A binder for the Transposase IS110-like N-terminal domain-containing protein of Actinomycetes faced a mixed chemical surface. The β-strands of the site presented tryptophans and aliphatic side chains beside acidic and basic residues, so nonpolar surface had to be covered without burying unpaired charges.

Target sequence: MAVPELWAGTDAGKAEHHCVVIDTEGKRKLSRRVANDEAALLQLIADVLALSGGEPVTWAIDLNAGGAALMIALLTDRFRMRFVEGLGSWVWCRQDLGCVC

Starting minibinder, 88 residues: PAAAAGSAEGLFMMRMMKLILRLPRLLRKTDSPDEIRDNLADSLVAMRDPHKVLRSFKSFVEDDEFSKKQKKTGRKAIKALKKEVDAA

Predicted complex (target, then binder):
């Protein structure tokens, strides 16, 4: 049985972000606009990780409009995702897969 | 093994997410399906797998965020984009 992976993309802005989550077939799992605020972003990231149910999540973040620093810090420092690579105005982070038992 | 971020699959997913995020922006700015088609068509046709992107557009246009009018506009734009992909 294939195990689905989730891909999260974020259109980052100074006041708010728009986060979308898709599976490998492109099916919508989440589409949400969130304030650029620590509590809101923590809730968003927690909801995406809960949605994945332990499946890997890859995050891509568009830095073009600015405002992404808080989300990047939360992903890396609080959720222990690793920065993997930049591509134009986009960066992406990958969740380290550890034991989740 | 986990897919690398810089792999061909990772690049495709990132480009697809860029297009997916443009659609909600366009739906908030215009009620013209032709304007949406014209904005997205060249980028979509150039994708490695445009049909996967079209399927994703269909999924996202139905989000509760959008009004009935926005959903109608989005569905028309997606139909026109599919014609562009099929003709390419």
């Amino acid at each position: 049985m294939a195990v689905p992976e989730l891909w999260a993309g974020t259109d980052a802005g100074k006041a708010e972000h728009h986060c979308v989550v898709i599976d490998t077939e492109g099916k919508r799992k989440l589409s949400r606009r969130v304030a650029n605020d620590e509590a809101a972003l923590l809730q968003l990231i927690a909801d995406v990780l809960a949605l994945s149910g332990g499946e890997p999540v890859t995050w891509a973040i568009d830095l073009n409009a600015g405002g992404a620093a808080l989300m990047i810090a939360l992903l890396t420092d609080r959720f222990r995702m690793r920065f993997v690579e930049g591509l134009g105005s986009w960066v992406w982070c990958r969740q380290d897969l550890g034991c989740v038992c | 093994p986990a897919a690398a971020a810089g792999s061909a699959e990772g690049l495709f997913m990132m480009r697809m997410m860029k297009l997916i995020l443009r659609l909600p922006r366009l739906l908030r700015k215009t009620d013209s399906p032709d304007e949406i088609r014209d904005n997205l068509a060249d980028s979509l046709v150039a994708m490695r797998d445009p049909h996967k992107v079209l399927r994703s557009f269909k999924s996202f246009v139905e989000d509760d965020e959008f009004s009935k009018k926005q959903k109608k506009t989005g569905r028309k734009a997606i139909k026109a984009l599919k014609k562009e992909v099929d003709a390419a």

All structures and effects on binding were computed by a predictive model, and none was measured. Initially, binder helix 1 lay across the strands, its N-terminal loop lay near target Val84, and helix 3 followed the target loop from Thr24 to Arg28. Each trial modified the parent sequence, meaning the best design up to that point. Mutated residues belong to the binder, and their contact partners to the target.

## Trial 1

Met17Gln + Glu62Gly replaced a helix 1 methionine lying against Trp7, Ala8, Gly9 and Ile22, and a helix 3 glutamate that grazed target Arg28. With this modification, predicted affinity fell. Gln17 kept Trp7 and hydrogen-bonded to Trp92 but lost the other contacts, suggesting that an amide suited this nonpolar patch poorly.

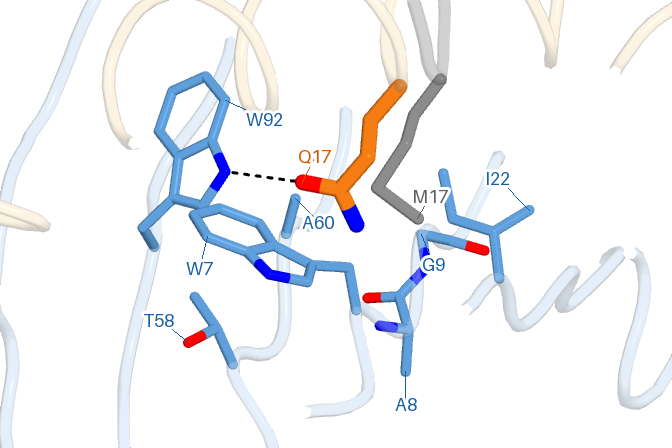
Met17Gln near target Trp7, Ile22 and Trp92, with the old side chain gray, the new one orange and target residues blue. Throughout, dashed lines are the polar contacts of just the one model drawn; the text counts only contacts that most of the models share.

## Trial 2

Ala4Gly + Met14Phe + Arg28Pro altered a loop alanine with no steady partner and two helix 1 residues: Met14 touched Ala60, Leu87, Trp90 and Trp92, and binder Arg28 touched Arg33. The mutations left the modelled hold far looser. No reliable complex emerged, although proline may have disrupted the helix and phenylalanine may have fitted poorly.

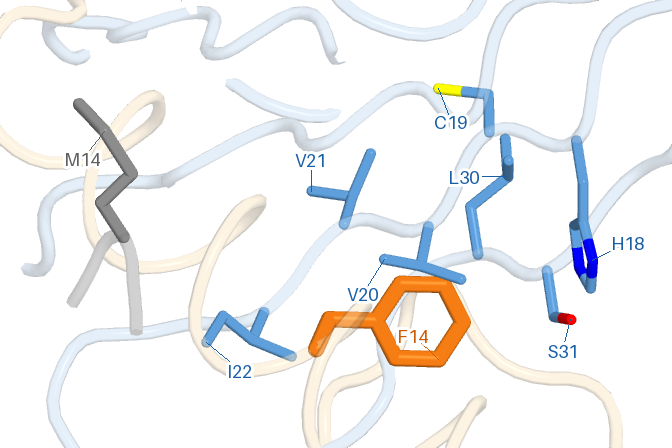
Met14Phe, with the variant superposed on the parent pose, and target His18, Val20 and Ile22.

## Trial 3

In Ala5Leu + Lys18Met + Ser59Gln, loop residue Ala5 had touched Val84 and Trp92, Lys18 in helix 1 had touched Trp90, and Ser59 in helix 3 had hydrogen-bonded to the backbone of target Arg28. The binder was now predicted to bind more readily, and became the parent sequence. Leu5 added Trp7 and Arg94, Met18 added Trp92, and Gln59 kept the hydrogen bonding while resting against target Lys27 and Arg28. Fuller coverage of the tryptophans probably helped, although no mutation was tested alone.

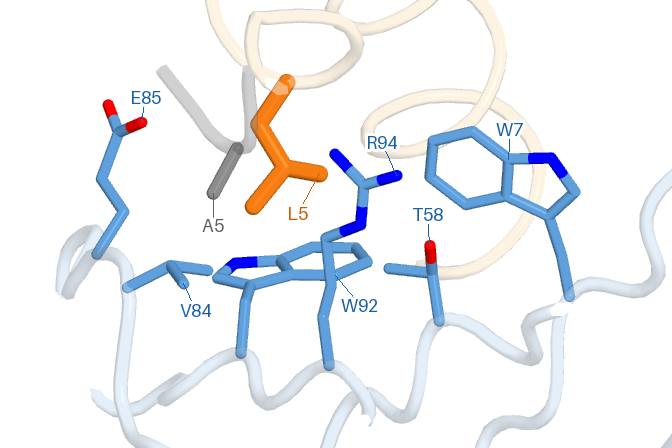
Ala5Leu with target Trp7, Val84, Trp92 and Arg94.

## Trial 4

Pro1Glu + Leu21Phe changed the free N-terminal residue and a helix 1 leucine seated on Gly9, Thr10, Val20 and Trp90. The model expected binding to fall. Phe21 also reached Asp11 and His18, but binder Met17 lost Val20 and Pro24 lost His18, as though the ring displaced neighboring packing.

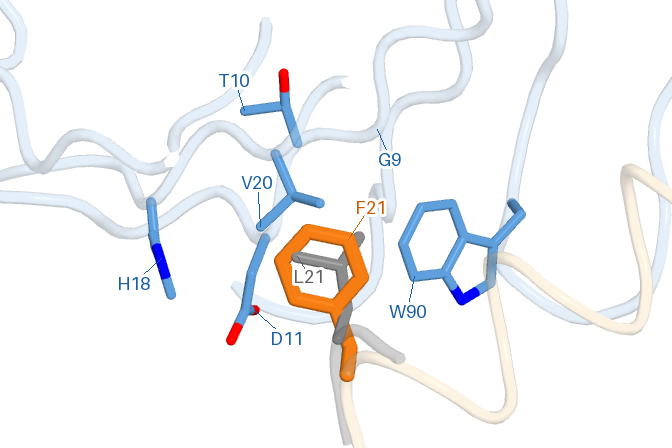
Leu21Phe with target Gly9, Asp11, His18 and Val20.

## Trial 5

Met16Gln + Leu21Tyr replaced a helix 1 methionine touching Ile22 and the same leucine over Gly9. Predicted binding was severely impaired. The binder could not be placed with confidence, so crowding by tyrosine and loss of nonpolar contact remained conjectures.

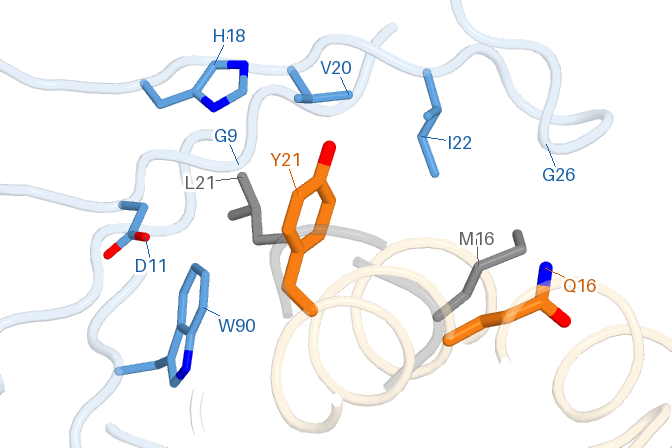
Leu21Tyr and Met16Gln with target Gly9, Val20, Ile22 and Trp90.

## Trial 6

Ala4Ile + Met18Phe + Ile20Met altered residues that respectively grazed Arg94, lay against Trp90 and Trp92, and touched Ile22. Through these changes, computed affinity fell sharply. Ile4 took over Trp7 and Val84 from binder Leu5, Phe18 lost Trp92, and Met20 kept Ile22. The shifted loop and poorer tryptophan packing may both have contributed.

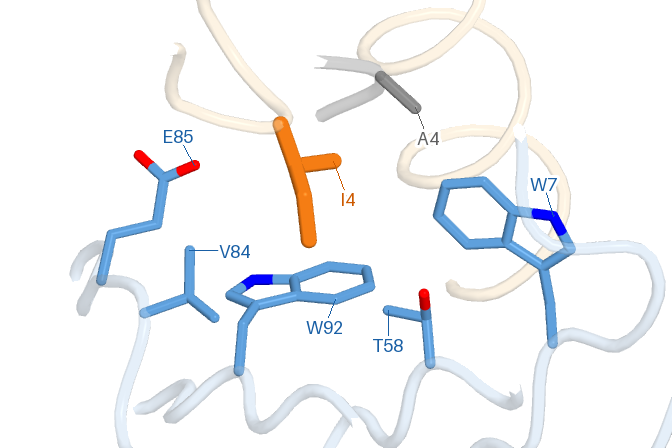
Ala4Ile with target Trp7, Val84, Glu85 and Trp92, the parent binder superposed on the new pose.

## Trial 7

Ala2Ser + Leu21Ile + Gln59Met changed a loop alanine grazing Arg94, the leucine over Gly9, and the glutamine bonded to the backbone of target Arg28. The predicted hold was looser than that of the parent sequence. Ser2 had no steady partner, Ile21 exchanged Gly9 for Asp11, and Met59 lost the side-chain hydrogen bond. Either β-branching at position 21 or the missing amide could have been responsible.

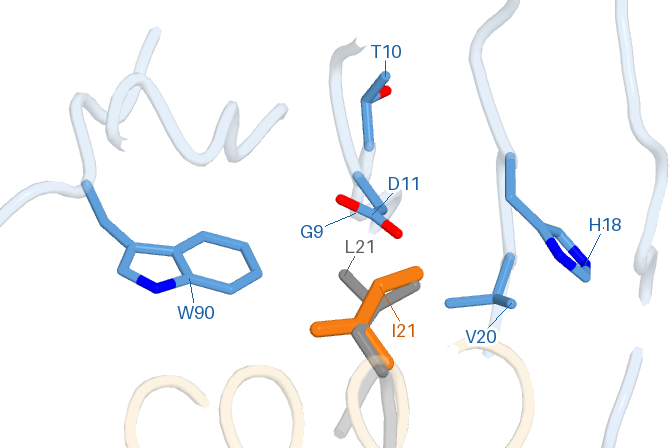
Leu21Ile with target Gly9, Thr10, Asp11 and Val20.

## Trial 8

Met14Phe + Leu21Ala + Pro24Gln lay along helix 1, where Met14 had touched Trp7 and Trp92, Leu21 the Gly9 patch, and Pro24 His18. The binder was expected to bind far less readily. Phe14 exchanged Trp7 for Ala60 and Trp90, while Ala21 only brushed Asp11. New hydrogen bonds from Gln24 to His18 and Ser31 apparently could not offset the lost packing.

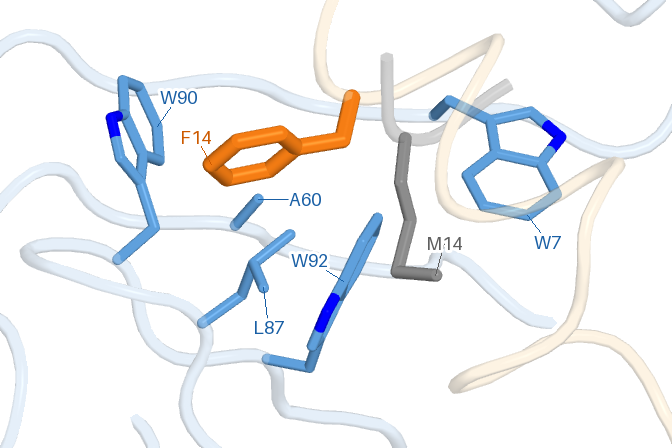
Met14Phe with target Trp7, Ala60, Trp90 and Trp92.

## Trial 9

Ala3Trp + Met18Phe enlarged a loop residue grazing Arg94 and replaced the methionine on Trp90 and Trp92. For this pair, the model expected weaker binding. Trp3 reached Met1, Pro4 and Arg94, and Phe18 added Leu87. However, binder Leu5 left Trp7 and Val84, which may have outweighed those gains.

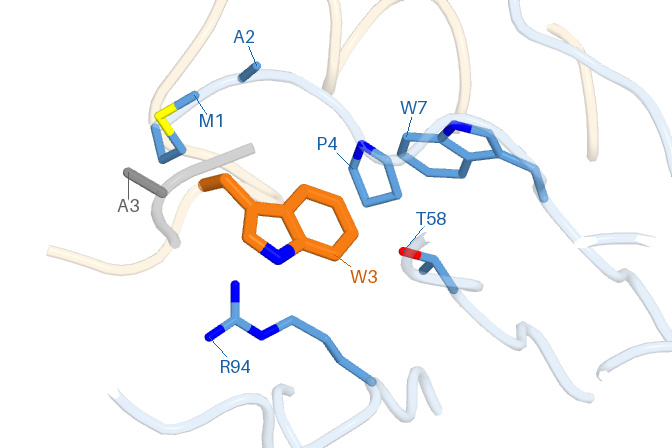
Ala3Trp with target Met1, Pro4 and Arg94.

## Trial 10

Arg25Thr + Glu65Ala removed a helix 1 arginine salt-bridged to Asp11 and Asp62, and a loop glutamate touching Arg33. Modelled binding was impaired. Thr25 only hydrogen-bonded to Asp11 and Ala65 had no steady partner, consistent with a loss of charge complementarity.

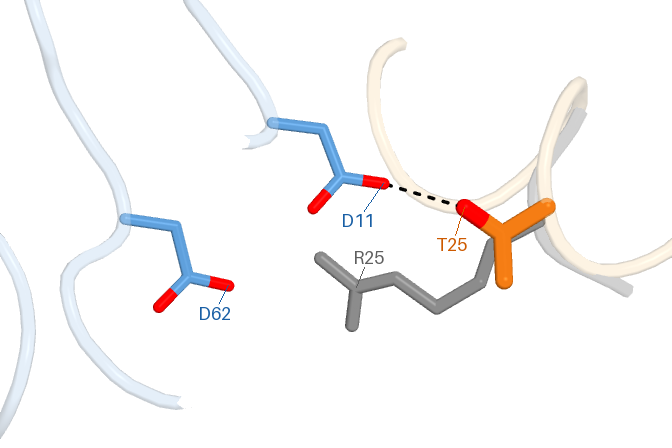
Arg25Thr with target Asp11 and Asp62.

## Trial 11

Ala2Pro + Asp63Ser changed two loop residues, the first grazing Arg94 and the second hydrogen-bonded to Ser31. With these mutations predicted affinity rose, and both were carried forward. Pro2 rested on Glu5, Ser63 bonded to target Arg28 and Ser31, and binder Glu65 gained hydrogen bonds to His18 and Ser31. A stiffer terminus or the extended polar network may have accounted for the gain.

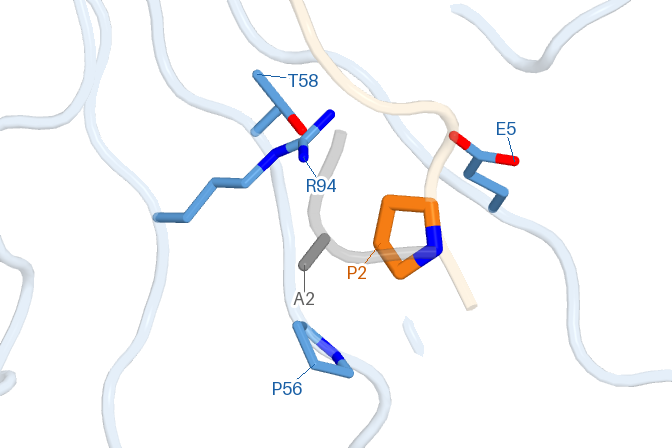
Ala2Pro with target Glu5 and Arg94, the parent binder superposed on the new pose.

## Trial 12

Ala3Met + Pro24Val replaced an alanine whose backbone bonded to Glu5 and Arg94, and the helix 1 proline on His18. The pair left the computed hold tighter, and the variant became the parent sequence. Met3 kept the backbone bonds and added Trp7 and Thr24, while Val24 retained His18. Added burial and a more regular helix were both plausible causes.

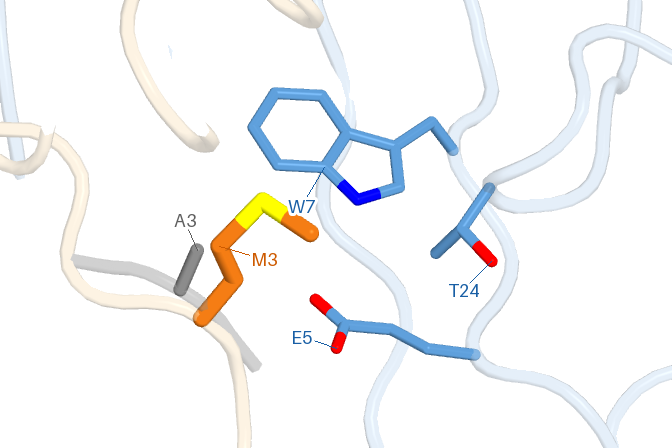
Ala3Met with target Glu5, Trp7 and Thr24.

## Trial 13

Gly10Asn + Glu65Asn altered a helix 1 glycine grazing Trp7 and the glutamate contacting His18, Ser31 and Arg33. The binder was predicted to bind less readily. Asn10 met Trp7 as binder Met3 lost it, and Asn65 lost Arg33 and the hydrogen bond to His18. This suggested competition for Trp7, insufficient reach at position 65, or both.

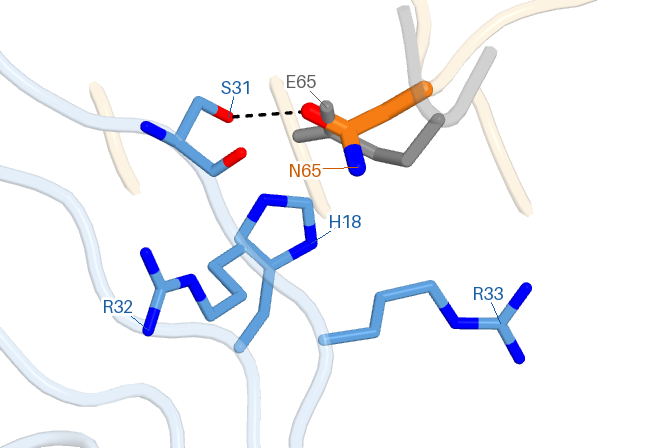
Glu65Asn with target His18, Ser31 and Arg33.

## Trial 14

In Met17Leu + Val24Ile + Ser56Asn, Met17 had spanned Trp7, Ala8, Gly9, Val20, Ile22 and Trp92, Val24 had touched His18, and Ser56 in helix 3 had bonded to the Gly26 backbone. The model expected binding to fall steeply. Leu17 lost Ala8, Val20 and Trp92, Ile24 kept His18, and Asn56 lost the hydrogen bond. The reach of methionine and the compact hydroxyl of serine probably fitted these sites better.

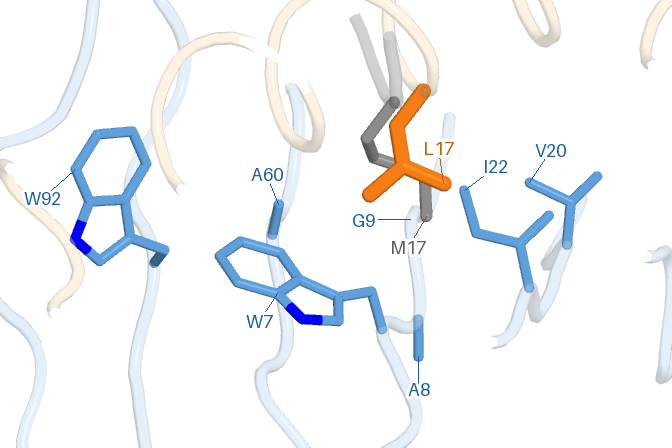
Met17Leu with target Trp7, Ala8, Val20 and Trp92.

## Trial 15

Arg25Lys + Lys52Glu + Phe60Ile changed the arginine bridging Asp11 and Asp62, a helix 3 lysine paired with Glu25, and a helix 3 ring covering target Val20, Ile22, Arg28 and Ser31. In predicted binding, the variant was impaired. Lys25 kept only Asp11, Glu52 lost the salt bridge, and Ile60 lost Ile22 and Ser31. Both charge pairing and packing appeared to suffer.

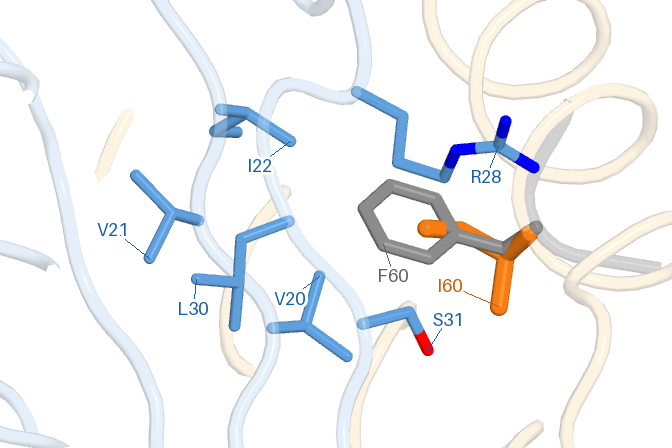
Phe60Ile with target Val20, Ile22, Arg28 and Ser31.

## Trial 16

Met18Phe + Leu21Met + Glu65Gln replaced the methionine on Leu87, Trp90 and Trp92, the leucine over Gly9, and the glutamate beside His18, Ser31 and Arg33. So modified, the binder lost predicted affinity. Met21 preserved the leucine contacts, but Phe18 kept only Trp90 and Gln65 lost Arg33, possibly reflecting a rigid ring and a missing charge, respectively.

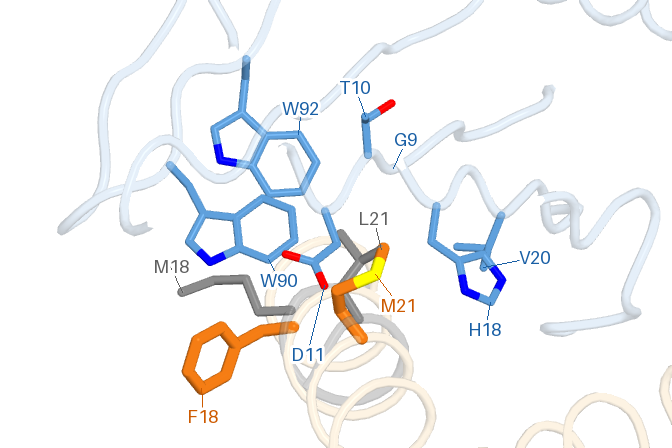
Leu21Met and Met18Phe with target Gly9, Val20, Trp90 and Trp92.

## Trial 17

Leu5Ile + Ser56Asp altered the leucine on Trp7, Val84 and Arg94, and the serine bonded to Gly26. These changes left the modelled hold much looser. Ile5 exchanged Trp7 for Glu85, and Asp56 lost the hydrogen bond. Besides the altered packing, a likely cost was a carboxylate that could not donate a hydrogen bond and lay near target Glu25.

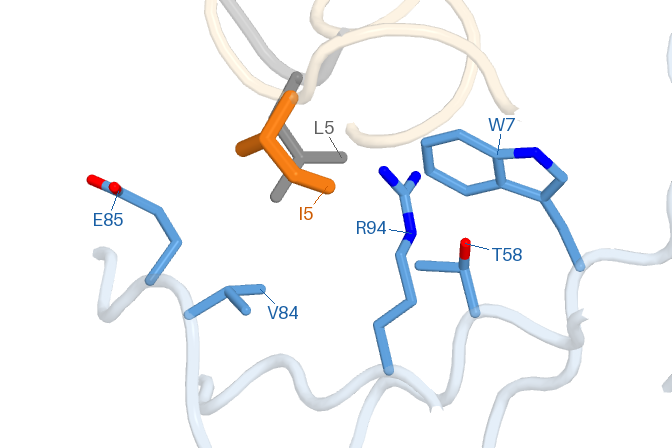
Leu5Ile with target Trp7, Val84, Glu85 and Arg94.

## Trial 18

Met3Asn + Arg25Tyr replaced the methionine contacting Glu5, Trp7, Thr24 and Arg94, and the arginine paired with Asp11 and Asp62. The binder was expected to engage the target less readily. Asn3 merely brushed Trp92 and Tyr25 scarcely reached Asp11, suggesting that both a loop anchor and an ionic anchor had been lost.

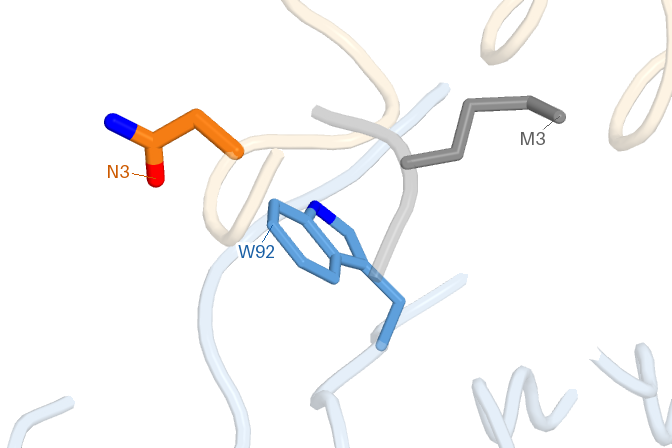
Met3Asn with target Trp92, the parent binder superposed on the new pose.

## Trial 19

Met14Leu + Gln59Ile changed the methionine on Trp7 and Trp92 and the glutamine on target Lys27 and Arg28. The model expected a large fall in binding. Leu14 exchanged Trp7 for Leu87, binder Met17 and Met18 lost Trp92, and Ile59 lost Lys27 and the side-chain hydrogen bond. The branched side chains may have unsettled both patches.

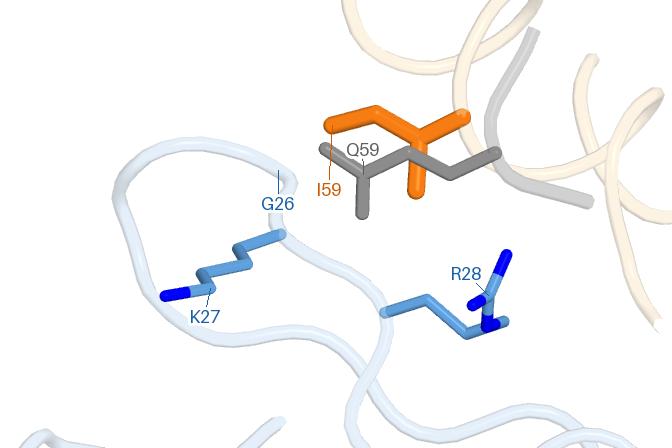
Gln59Ile with target Gly26, Lys27 and Arg28.

## Final design and site preferences

The best design came from trial 12 and carried Ala2Pro + Ala3Met + Ala5Leu + Lys18Met + Pro24Val + Ser59Gln + Asp63Ser. It was predicted to bind far better than the starting design, with a confidently modelled interface.

Final sequence: PPMALGSAEGLFMMRMMMLILRLVRLLRKTDSPDEIRDNLADSLVAMRDPHKVLRSFKQFVESDEFSKKQKKTGRKAIKALKKEVDAA

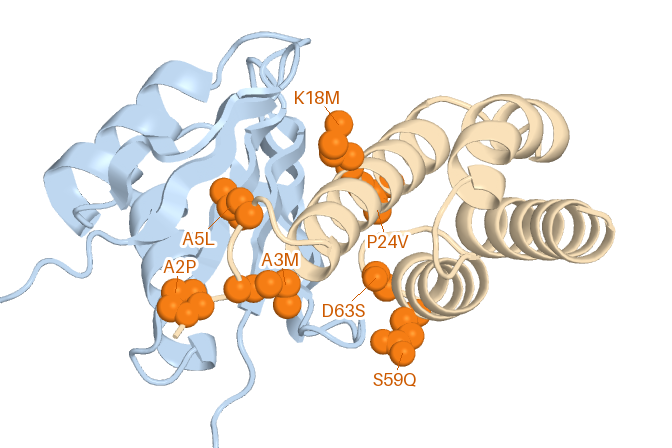
The final complex, with the target pale blue, the binder pale orange and side chains differing from the start as orange spheres.

Because mutations were always combined, preferences at single positions remained inferences. The predictions favored a flexible nonpolar face on helix 1, with binder Met14, Met17 and Met18 around target Trp7, Trp90 and Trp92, Leu21 over Gly9, and Val24 on His18. Binder Met3 and Leu5 extended the coverage of Trp7, and Phe60 covered Val20 and Ile22.

At the rim, they favored binder Arg25 against Asp11 and Asp62, Lys52 against Glu25, hydrogen-bond donors Ser56 and Gln59 along the target loop backbone, and Ser63 and Glu65 near Ser31. They disfavored variants with aromatic rings at binder positions 14, 18 or 21, leucine in place of Met14 or Met17, any tested replacement of Leu21, or rim substitutions that removed these salt bridges and hydrogen bonds.